A phenylalanine at the start of a short helix is the landmark of this site on the target, a bacterial polymerase nucleotidyl transferase domain-containing protein. Hydrophobic and acidic side chains share that helix, with a strand and a polar, serine-containing stretch nearby. The binder was an 80-residue helical minibinder. All structures and binding outcomes described here were computed, not measured.

Target sequence: MSPTPQLPVSTKGDLVALLSVNEPSLRGLGVQRLGLFGSFRRDQPTSESDVDLYVEFAPGQATFDHFMDLSFFCEALFGRRVEIVTPNSLSPHLGPHILRDLEYVLG

Starting binder: MSEEEERRRRRRENKRKLKKFLKIMKREASRRGLSEENLKKMEELIKEVEEILESGKYEFNEEVFDYFFEIFQKILASNR

Computed backbone of the complex, before any changes:
Amino acid sequence: MSPTPQLPVSTKGDLVALLSVNEPSLRGLGVQRLGLFGSFRRDQPTSESDVDLYVEFAPGQATFDHFMDLSFFCEALFGRRVEIVTPNSLSPHLGPHILRDLEYVLG
Amino acid sequence: MSEEEERRRRRRENKRKLKKFLKIMKREASRRGLSEENLKKMEELIKEVEEILESGKYEFNEEVFDYFFEIFQKILASNR
Repeated sequence: MSPTPQLPVSTKGDLVALLSVNEPSLRGLGVQRLGLFGSFRRDQPTSESDVDLYVEFAPGQATFDHFMDLSFFCEALFGRRVEIVTPNSLSPHLGPHILRDLEYVLG
Repeated sequence: MSEEEERRRRRRENKRKLKKFLKIMKREASRRGLSEENLKKMEELIKEVEEILESGKYEFNEEVFDYFFEIFQKILASNR
């Protein structure tokens, strides 16, 4: 599964549109819900910003293969580095901040 | 597709995934905020993956990858 290479996404609106168009592929990779946090969530990304995603996989779908394939898929789709955080990787210090900043865009 | 072609495809995919995982772990190791203990754990995991890549012995199944992934996630979740 390989999306067409694209110029780096530069706005929240464009990022959300790309996620919406690719929802079937994201579901096929095991995604149940997906949210934004960080600079793209706030619509204040720079040319150097990573895309910060919070991903909830469907039951039984939080596998290494799905995590890696999702990372590859999203980086190709957005033309940017992607940070993927899952419920299992939330720390006691960062978790509450991410969850407060979070905006679900699929799910 | 023959069994040999499937094994070759699996090796290519496993190598590709291990290389990506390695880059992710190295980024996390360089981030501010990892405790000394968790940084050491991440560096040990990085070294183990590097040794697997160097050895070429990466035809193993998903259970081994899920084991590495669980360790990685626990390091991040326990960080202060």

In the starting model, the binder's first helix lay against target Phe64, Met68 and Phe72, with lysines reaching the surrounding acids. Its third helix ran from target Phe64 toward Ser89. Each design below was built on the incumbent, the best design up to that point, and compared with it.

## Design 1: positions 24, 27 and 76

When Ile24→Val, Arg27→Tyr and Leu76→Lys were modeled together, the complex was destabilized. Locally, the mutations looked attractive. In the first helix, Arg27 had sat near the like-charged target Arg81, whereas Tyr27 packed against Arg81, Glu83 and Asp50 and hydrogen-bonded to Asp50. Lys76, in the third helix, kept the contact with target Ser89 and added a hydrogen bond to the Ile84 backbone. Position 24 only grazed the target either way.

Elsewhere, however, binder Lys17 lost its packing on target Met68 and its salt bridge to Asp69. Those losses may have outweighed the gains, though no single mutation could be blamed. The starting design stayed the incumbent.

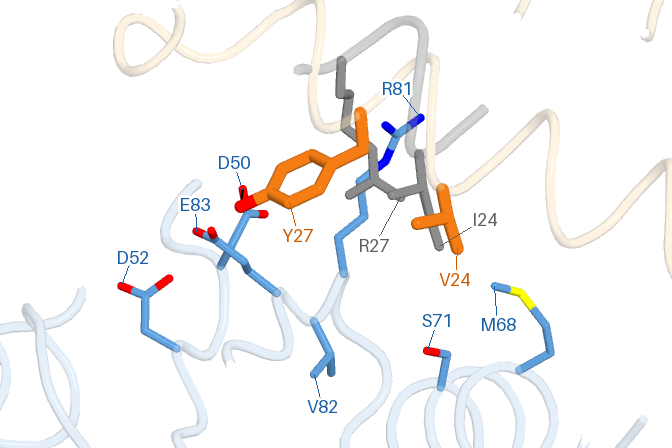
Arg27→Tyr and Ile24→Val near target Asp50, Met68, Arg81 and Glu83, with old side chains in gray, new ones in orange and target residues in blue. Each close-up shows one of several predicted models, with close polar atoms joined by dashes; some don't hold up in repeat predictions, and the text doesn't count them.

## Design 2: position 35

With Ser35→Lys introduced, binding was predicted to weaken. Neither side chain made steady contact with the target from this loop, yet binder Lys17 again lost its salt bridge to target Asp69. Any effect was presumably indirect, perhaps through the loop's shape, and the mutation was dropped.

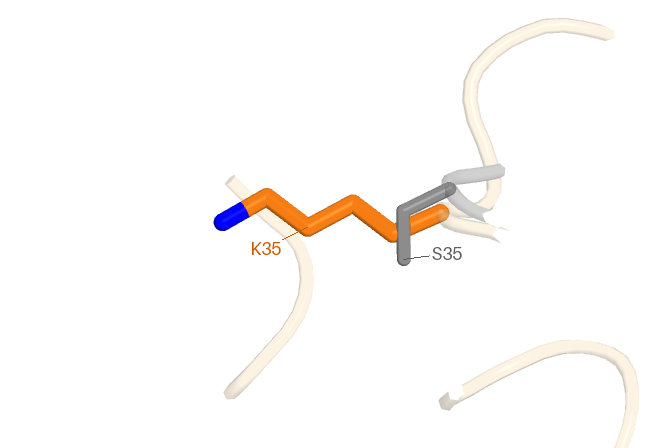
Ser35→Lys, with no target residue close enough to be drawn.

## Design 3: positions 66, 67 and 68

According to the structural model, Asp66→Asn, Tyr67→Gln and Phe68→Leu together increased binding. Of these third-helix residues, only position 66 touched the target steadily, and Asn kept the hydrogen bond that Asp had made to the Phe64 backbone. An amide can do this without bringing negative charge toward target Asp65 and Asp69, which may have helped.

The first helix also settled differently. Binder Leu18 gained packing on target Phe64, Phe21 on Phe67, and Lys17 on Phe72 in place of Met68. Credit belonged to the mutations as a group, and all three were carried into the new incumbent.

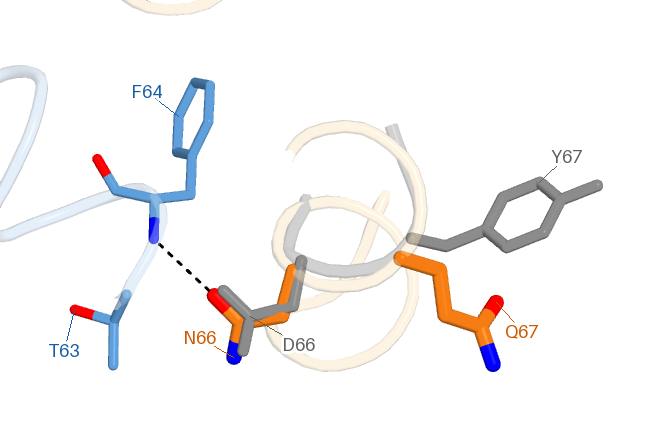
Asp66→Asn and Tyr67→Gln beside target Thr63 and Phe64.

## Design 4: position 69

With Phe69→Leu, the binder was expected to bind far less avidly. Phe69, in the third helix, had packed against target Thr63, Phe64 and Phe67, and the leucine variant could not be placed reliably on the target. Leucine is hydrophobic too, so this patch probably needed the reach and flat face of a ring. Phe69 was kept.

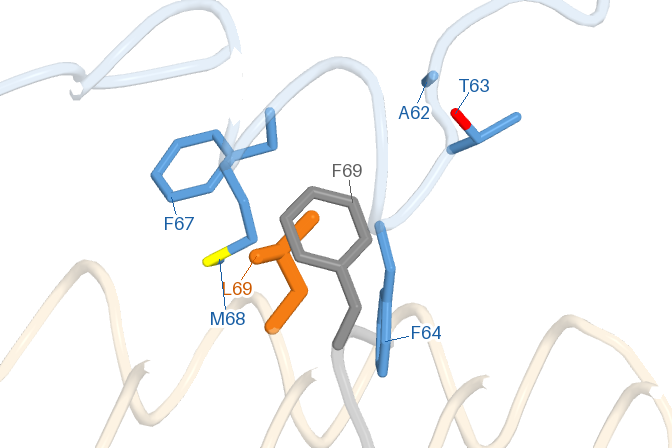
Phe69→Leu among target Thr63, Phe64, Phe67 and Met68.

## Design 5: position 32

Arg32→Gln was evaluated next and was predicted to bind more weakly than the incumbent. From its loop, Arg32 had hydrogen-bonded to both the backbone and side chain of target Ser89 and packed against Ser89 and Leu94. Glutamine retained only the backbone bond and the Leu94 contact, while binder Gln73 also slipped off Ser89. The shorter side chain, with fewer hydrogen-bond donors, apparently held this serine less well, so Arg32 stayed.

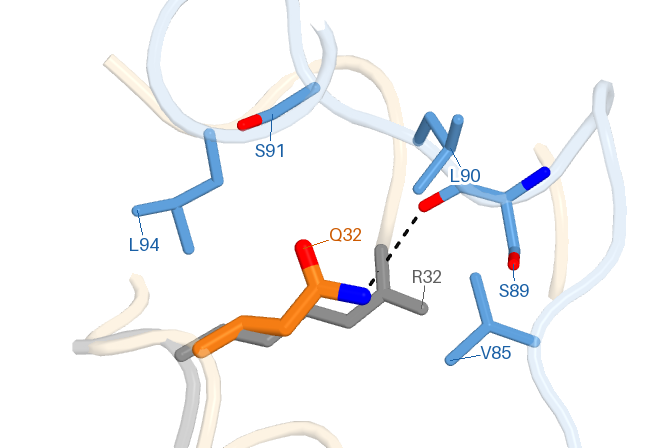
Arg32→Gln near target Ser89 and Leu94.

## Design 6: positions 65, 76 and 80

Once Phe65→Ile, Leu76→Thr and Arg80→Asn were in the sequence, predicted affinity was about the same. In the third helix, Ile65 still packed on target Phe64, but Thr76 only brushed the Ser89 that leucine had rested against. Terminal residue 80 remained at the fringe of target His93.

Binder Arg27 gained a salt bridge to target Asp50, while Leu18 and Phe21 lost the packing acquired in design 3. Gains and losses may have canceled, and the incumbent was retained.

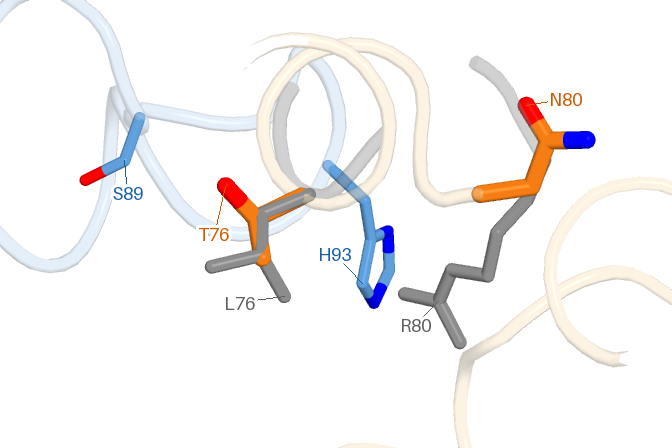
Arg80→Asn and Leu76→Thr near target Ser89 and His93.

## Design 7: positions 21, 73 and 77

When Phe21→Met, Gln73→His and Ala77→Ser were modeled, the complex was greatly destabilized. In the first helix, Phe21 had covered target Phe64, Phe67 and Met68. In the third, Gln73 had hydrogen-bonded to target Thr86, and both it and Ala77 had packed on Ser89. No dependable binding arrangement emerged, and with both ends of the interface altered, the cause could not be isolated. The set was discarded.

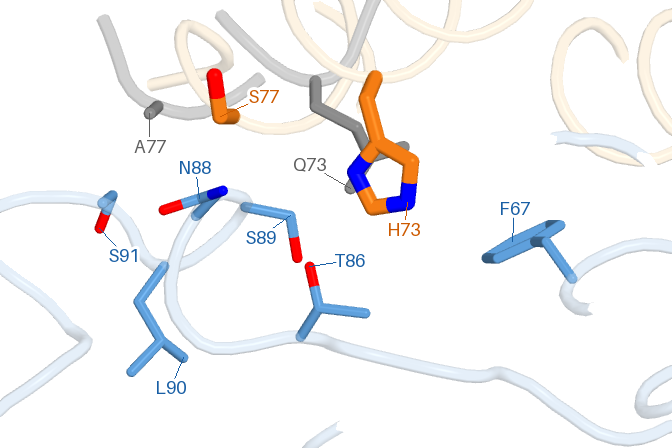
Gln73→His and Ala77→Ser near target Thr86, Asn88 and Ser89.

## Design 8: positions 17, 31 and 79

Introducing Lys17→Met, Arg31→Asn and Asn79→Arg was predicted to weaken binding severely. In the first helix, Lys17 had formed salt bridges with target Asp65 and Asp69, and Arg31 with Asp52. Asn79, near the binder's end, had hardly reached target Pro92. The variant's position on the target was uncertain. Loss of charge pairing was a plausible cause, since neither methionine nor asparagine can form a salt bridge. None of these mutations was kept.

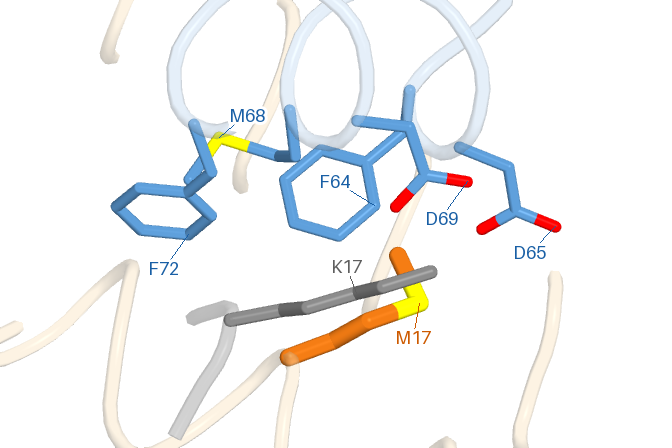
Lys17→Met facing target Phe64, Asp65, Met68, Asp69 and Phe72.

## Design 9: position 73

According to the model, Gln73→His on its own sharply decreased binding. Histidine packed against target Asn88 but gave up glutamine's hydrogen bond to Thr86 and its contact with Ser89. Binder Phe21 and Met25 also came away from target Phe67. A rigid ring probably could not place a polar atom where the flexible amide had. This mutation alone might have accounted for much of the decline in design 7, and Gln73 stayed.

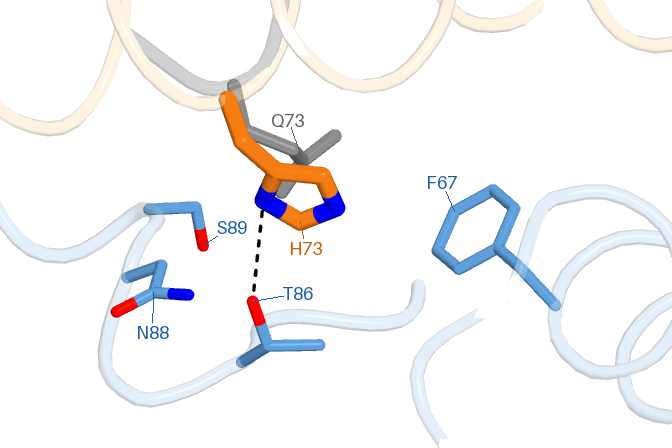
Gln73→His beside target Phe67, Thr86, Asn88 and Ser89.

## Design 10: position 21

With Phe21→His, the binder was expected to bind much less avidly. The model no longer settled on a clear complex. Histidine preserves a ring, but a smaller and more polar one, likely a poor partner for the nonpolar surface of target Phe64, Phe67 and Met68. Phe21 was retained.

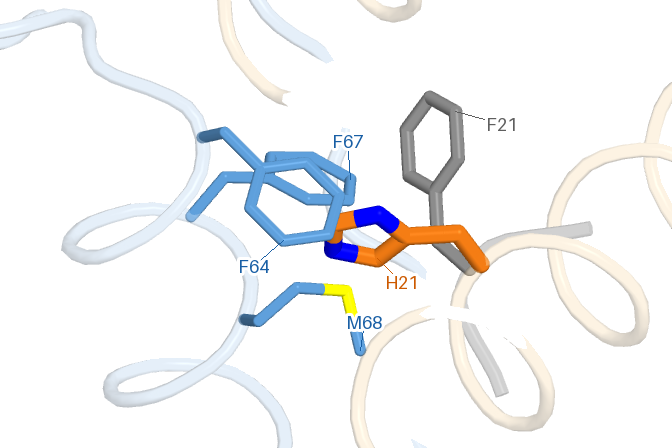
Phe21→His, laid onto the earlier design's pose, with target Phe64, Phe67 and Met68.

## Design 11: position 31

On evaluation, Arg31→Lys was predicted to bind more strongly than the incumbent. Arginine had paired with target Asp52 while merely packing against Glu83. Lysine formed its salt bridge with Glu83 itself, so the charge was preserved but its partner changed.

Binder Lys17 returned from target Phe72 to Met68, and Gln73 gained contact with Asn88, although Phe21 and Met25 lost Phe67. The shorter cation may have suited this spot better, but the mixed contact changes did not settle why. Lys31 was carried into the new incumbent.

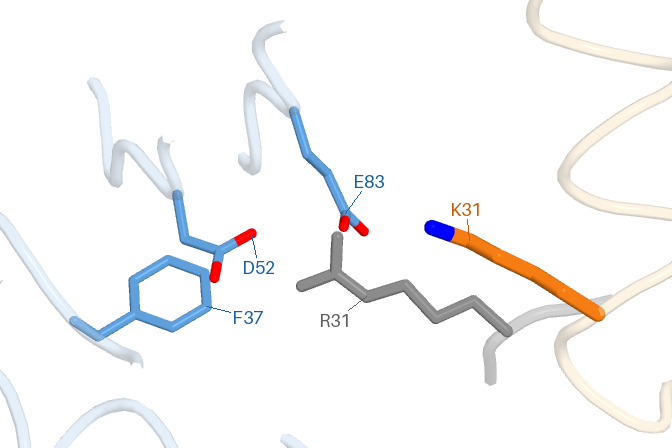
Arg31→Lys near target Phe37, Asp52 and Glu83.

## Design 12: position 17

Once Lys17→Glu was in the sequence, predicted affinity was far lower. Lysine had done double duty, laying its carbon chain on target Phe64 and Met68 while its amine paired with Asp65 and Asp69. Glutamate would confront those acids with their own charge, and no convincing complex was found. Together with the methionine in design 8, this suggested a need for positive charge here. Lys17 stayed.

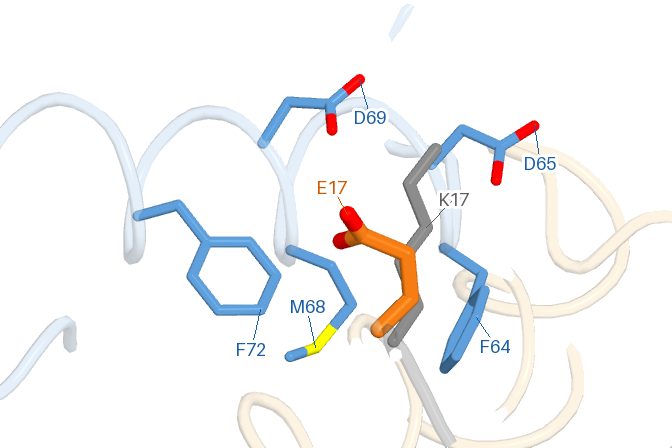
Lys17→Glu, laid onto the earlier design's pose, with target Phe64, Asp65, Met68 and Asp69.

## Design 13: positions 28, 52 and 74

When Glu28→Gln, Ile52→Val and Lys74→Glu were modeled, the complex was essentially unaffected. Gln28 removed a negative charge from the first helix near target Glu83, but scarcely touched that residue. Position 52, in the second helix, had no steady target contact, and position 74, in the third, lost only a glancing one with target Asn88. Relieving an apparent repulsion brought no net gain in this combination, so the incumbent stood.

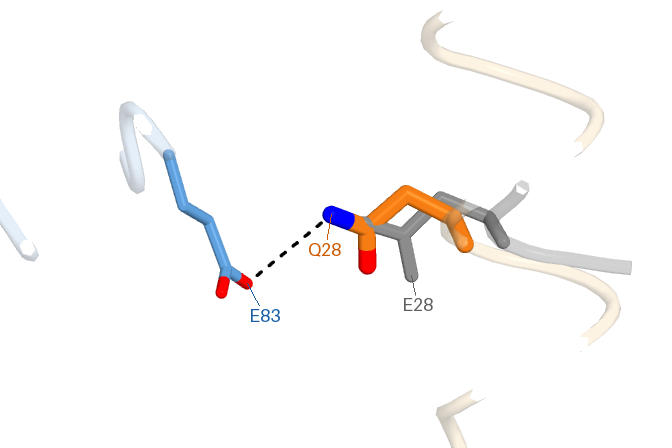
Glu28→Gln beside target Glu83.

## Design 14: positions 16, 21 and 77

Introducing Arg16→Tyr, Phe21→Leu and Ala77→Phe was predicted to weaken binding greatly. Arg16, in the first helix, had rested on target Phe72, Phe21 on Phe64 and Met68, and Ala77 on Ser89. The variant had no well-defined placement. Losing the ring at 21 or adding bulk at 77 could each have been responsible, and the tyrosine's effect was unknown. All three were dropped.

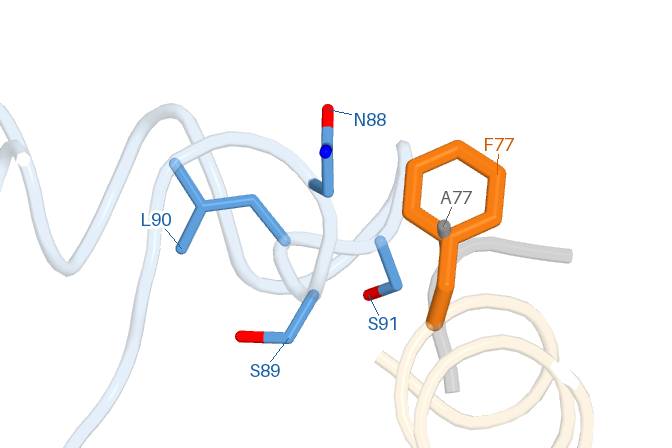
Ala77→Phe near target Asn88, Ser89, Leu90 and Ser91.

## Design 15: position 77

According to the structural model, Ala77→Leu alone decreased binding substantially. Alanine's packing on target Ser89 gave way to a backbone-to-backbone hydrogen bond with Asn88. Meanwhile binder Gln73, one helical turn away, lost its hydrogen bond to target Thr86 and its packing on Asn88. The larger side chain probably shifted the helix, disrupting the same bond lost in design 9. Ala77 was kept.

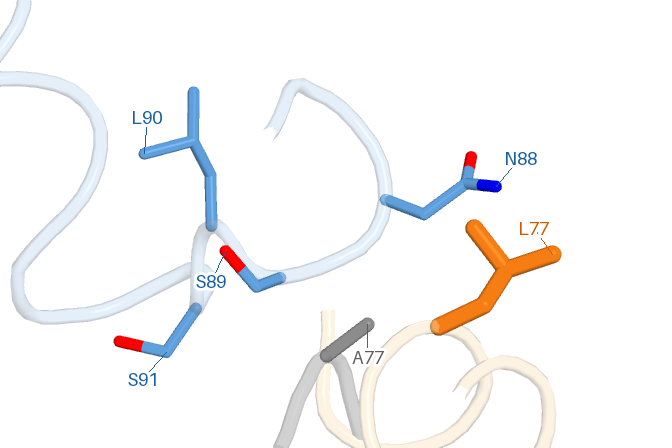
Ala77→Leu against target Asn88, Ser89, Leu90 and Ser91.

## Design 16: positions 35, 38 and 74

With Ser35→Lys, Asn38→Met and Lys74→Ser, the binder was expected to bind far less avidly. None of the new side chains touched the target steadily, and only the marginal contact of Lys74 with target Asn88 disappeared, so the contacts did not explain the result. Ser35→Lys was a suspect, having been unfavorable in design 2. The incumbent was unchanged.

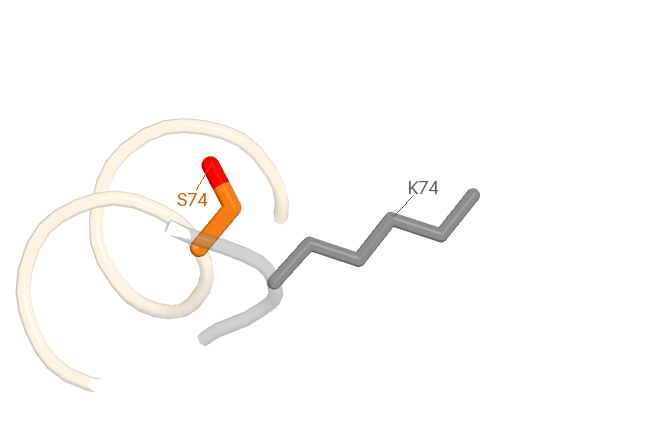
Lys74→Ser, with no target residue near enough to be shown.

## Design 17: position 38

Evaluated alone, Asn38→Met was predicted to bind about as strongly as the incumbent. This second-helix position made no lasting target contact with either side chain. The decline in design 16 therefore more likely came from the other mutations, or from the combination. Asn38 was left in place.

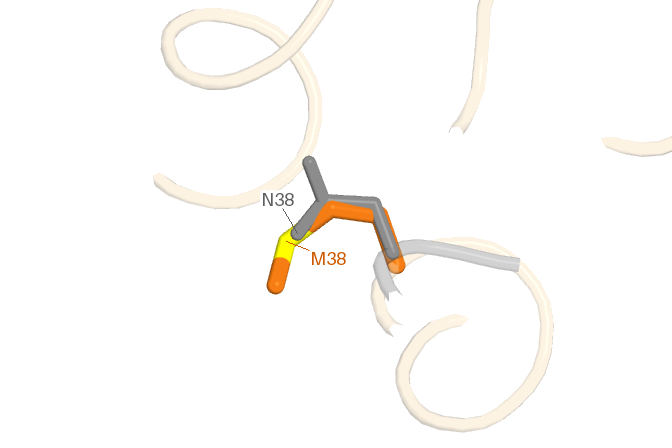
Asn38→Met, with no target residue within drawing range.

## What the target wants from a binder

Design 11 was the best overall, carrying Arg31→Lys, Asp66→Asn, Tyr67→Gln and Phe68→Leu. Its interface was modeled with confidence, and its predicted binding was far better than that of the starting design.

Final binder: MSEEEERRRRRRENKRKLKKFLKIMKREASKRGLSEENLKKMEELIKEVEEILESGKYEFNEEVFNQLFEIFQKILASNR

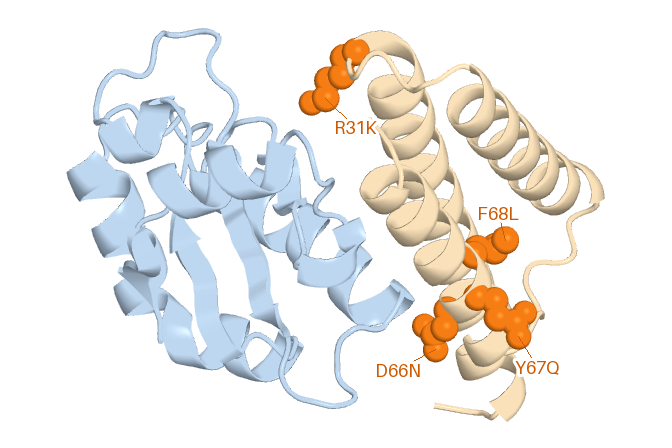
The whole final complex, with the target in pale blue, the binder in pale orange and side chains that differ from the start as orange spheres.

The predictions favored phenylalanines at binder positions 21 and 69, covering the hydrophobic patch of target Phe64, Phe67 and Met68. Around that patch they favored long positive side chains: Lys17 for target Asp65 and Asp69, and Lys31 for Glu83. Binder Lys20 also paired with target Glu75, though it was never varied. Binder Asn66 bonded to the target Phe64 backbone, but its benefit was seen only together with Gln67 and Leu68.

Toward target Thr86 and Ser89, the models preferred a flexible amide at binder position 73, a small alanine at 77 and arginine over glutamine at 32. They argued against histidine at 21 or 73, leucine at 69, an acid at 17, bulk at 77 and lysine at 35. New hydrogen bonds did not by themselves improve predicted binding when established contacts were lost along the way.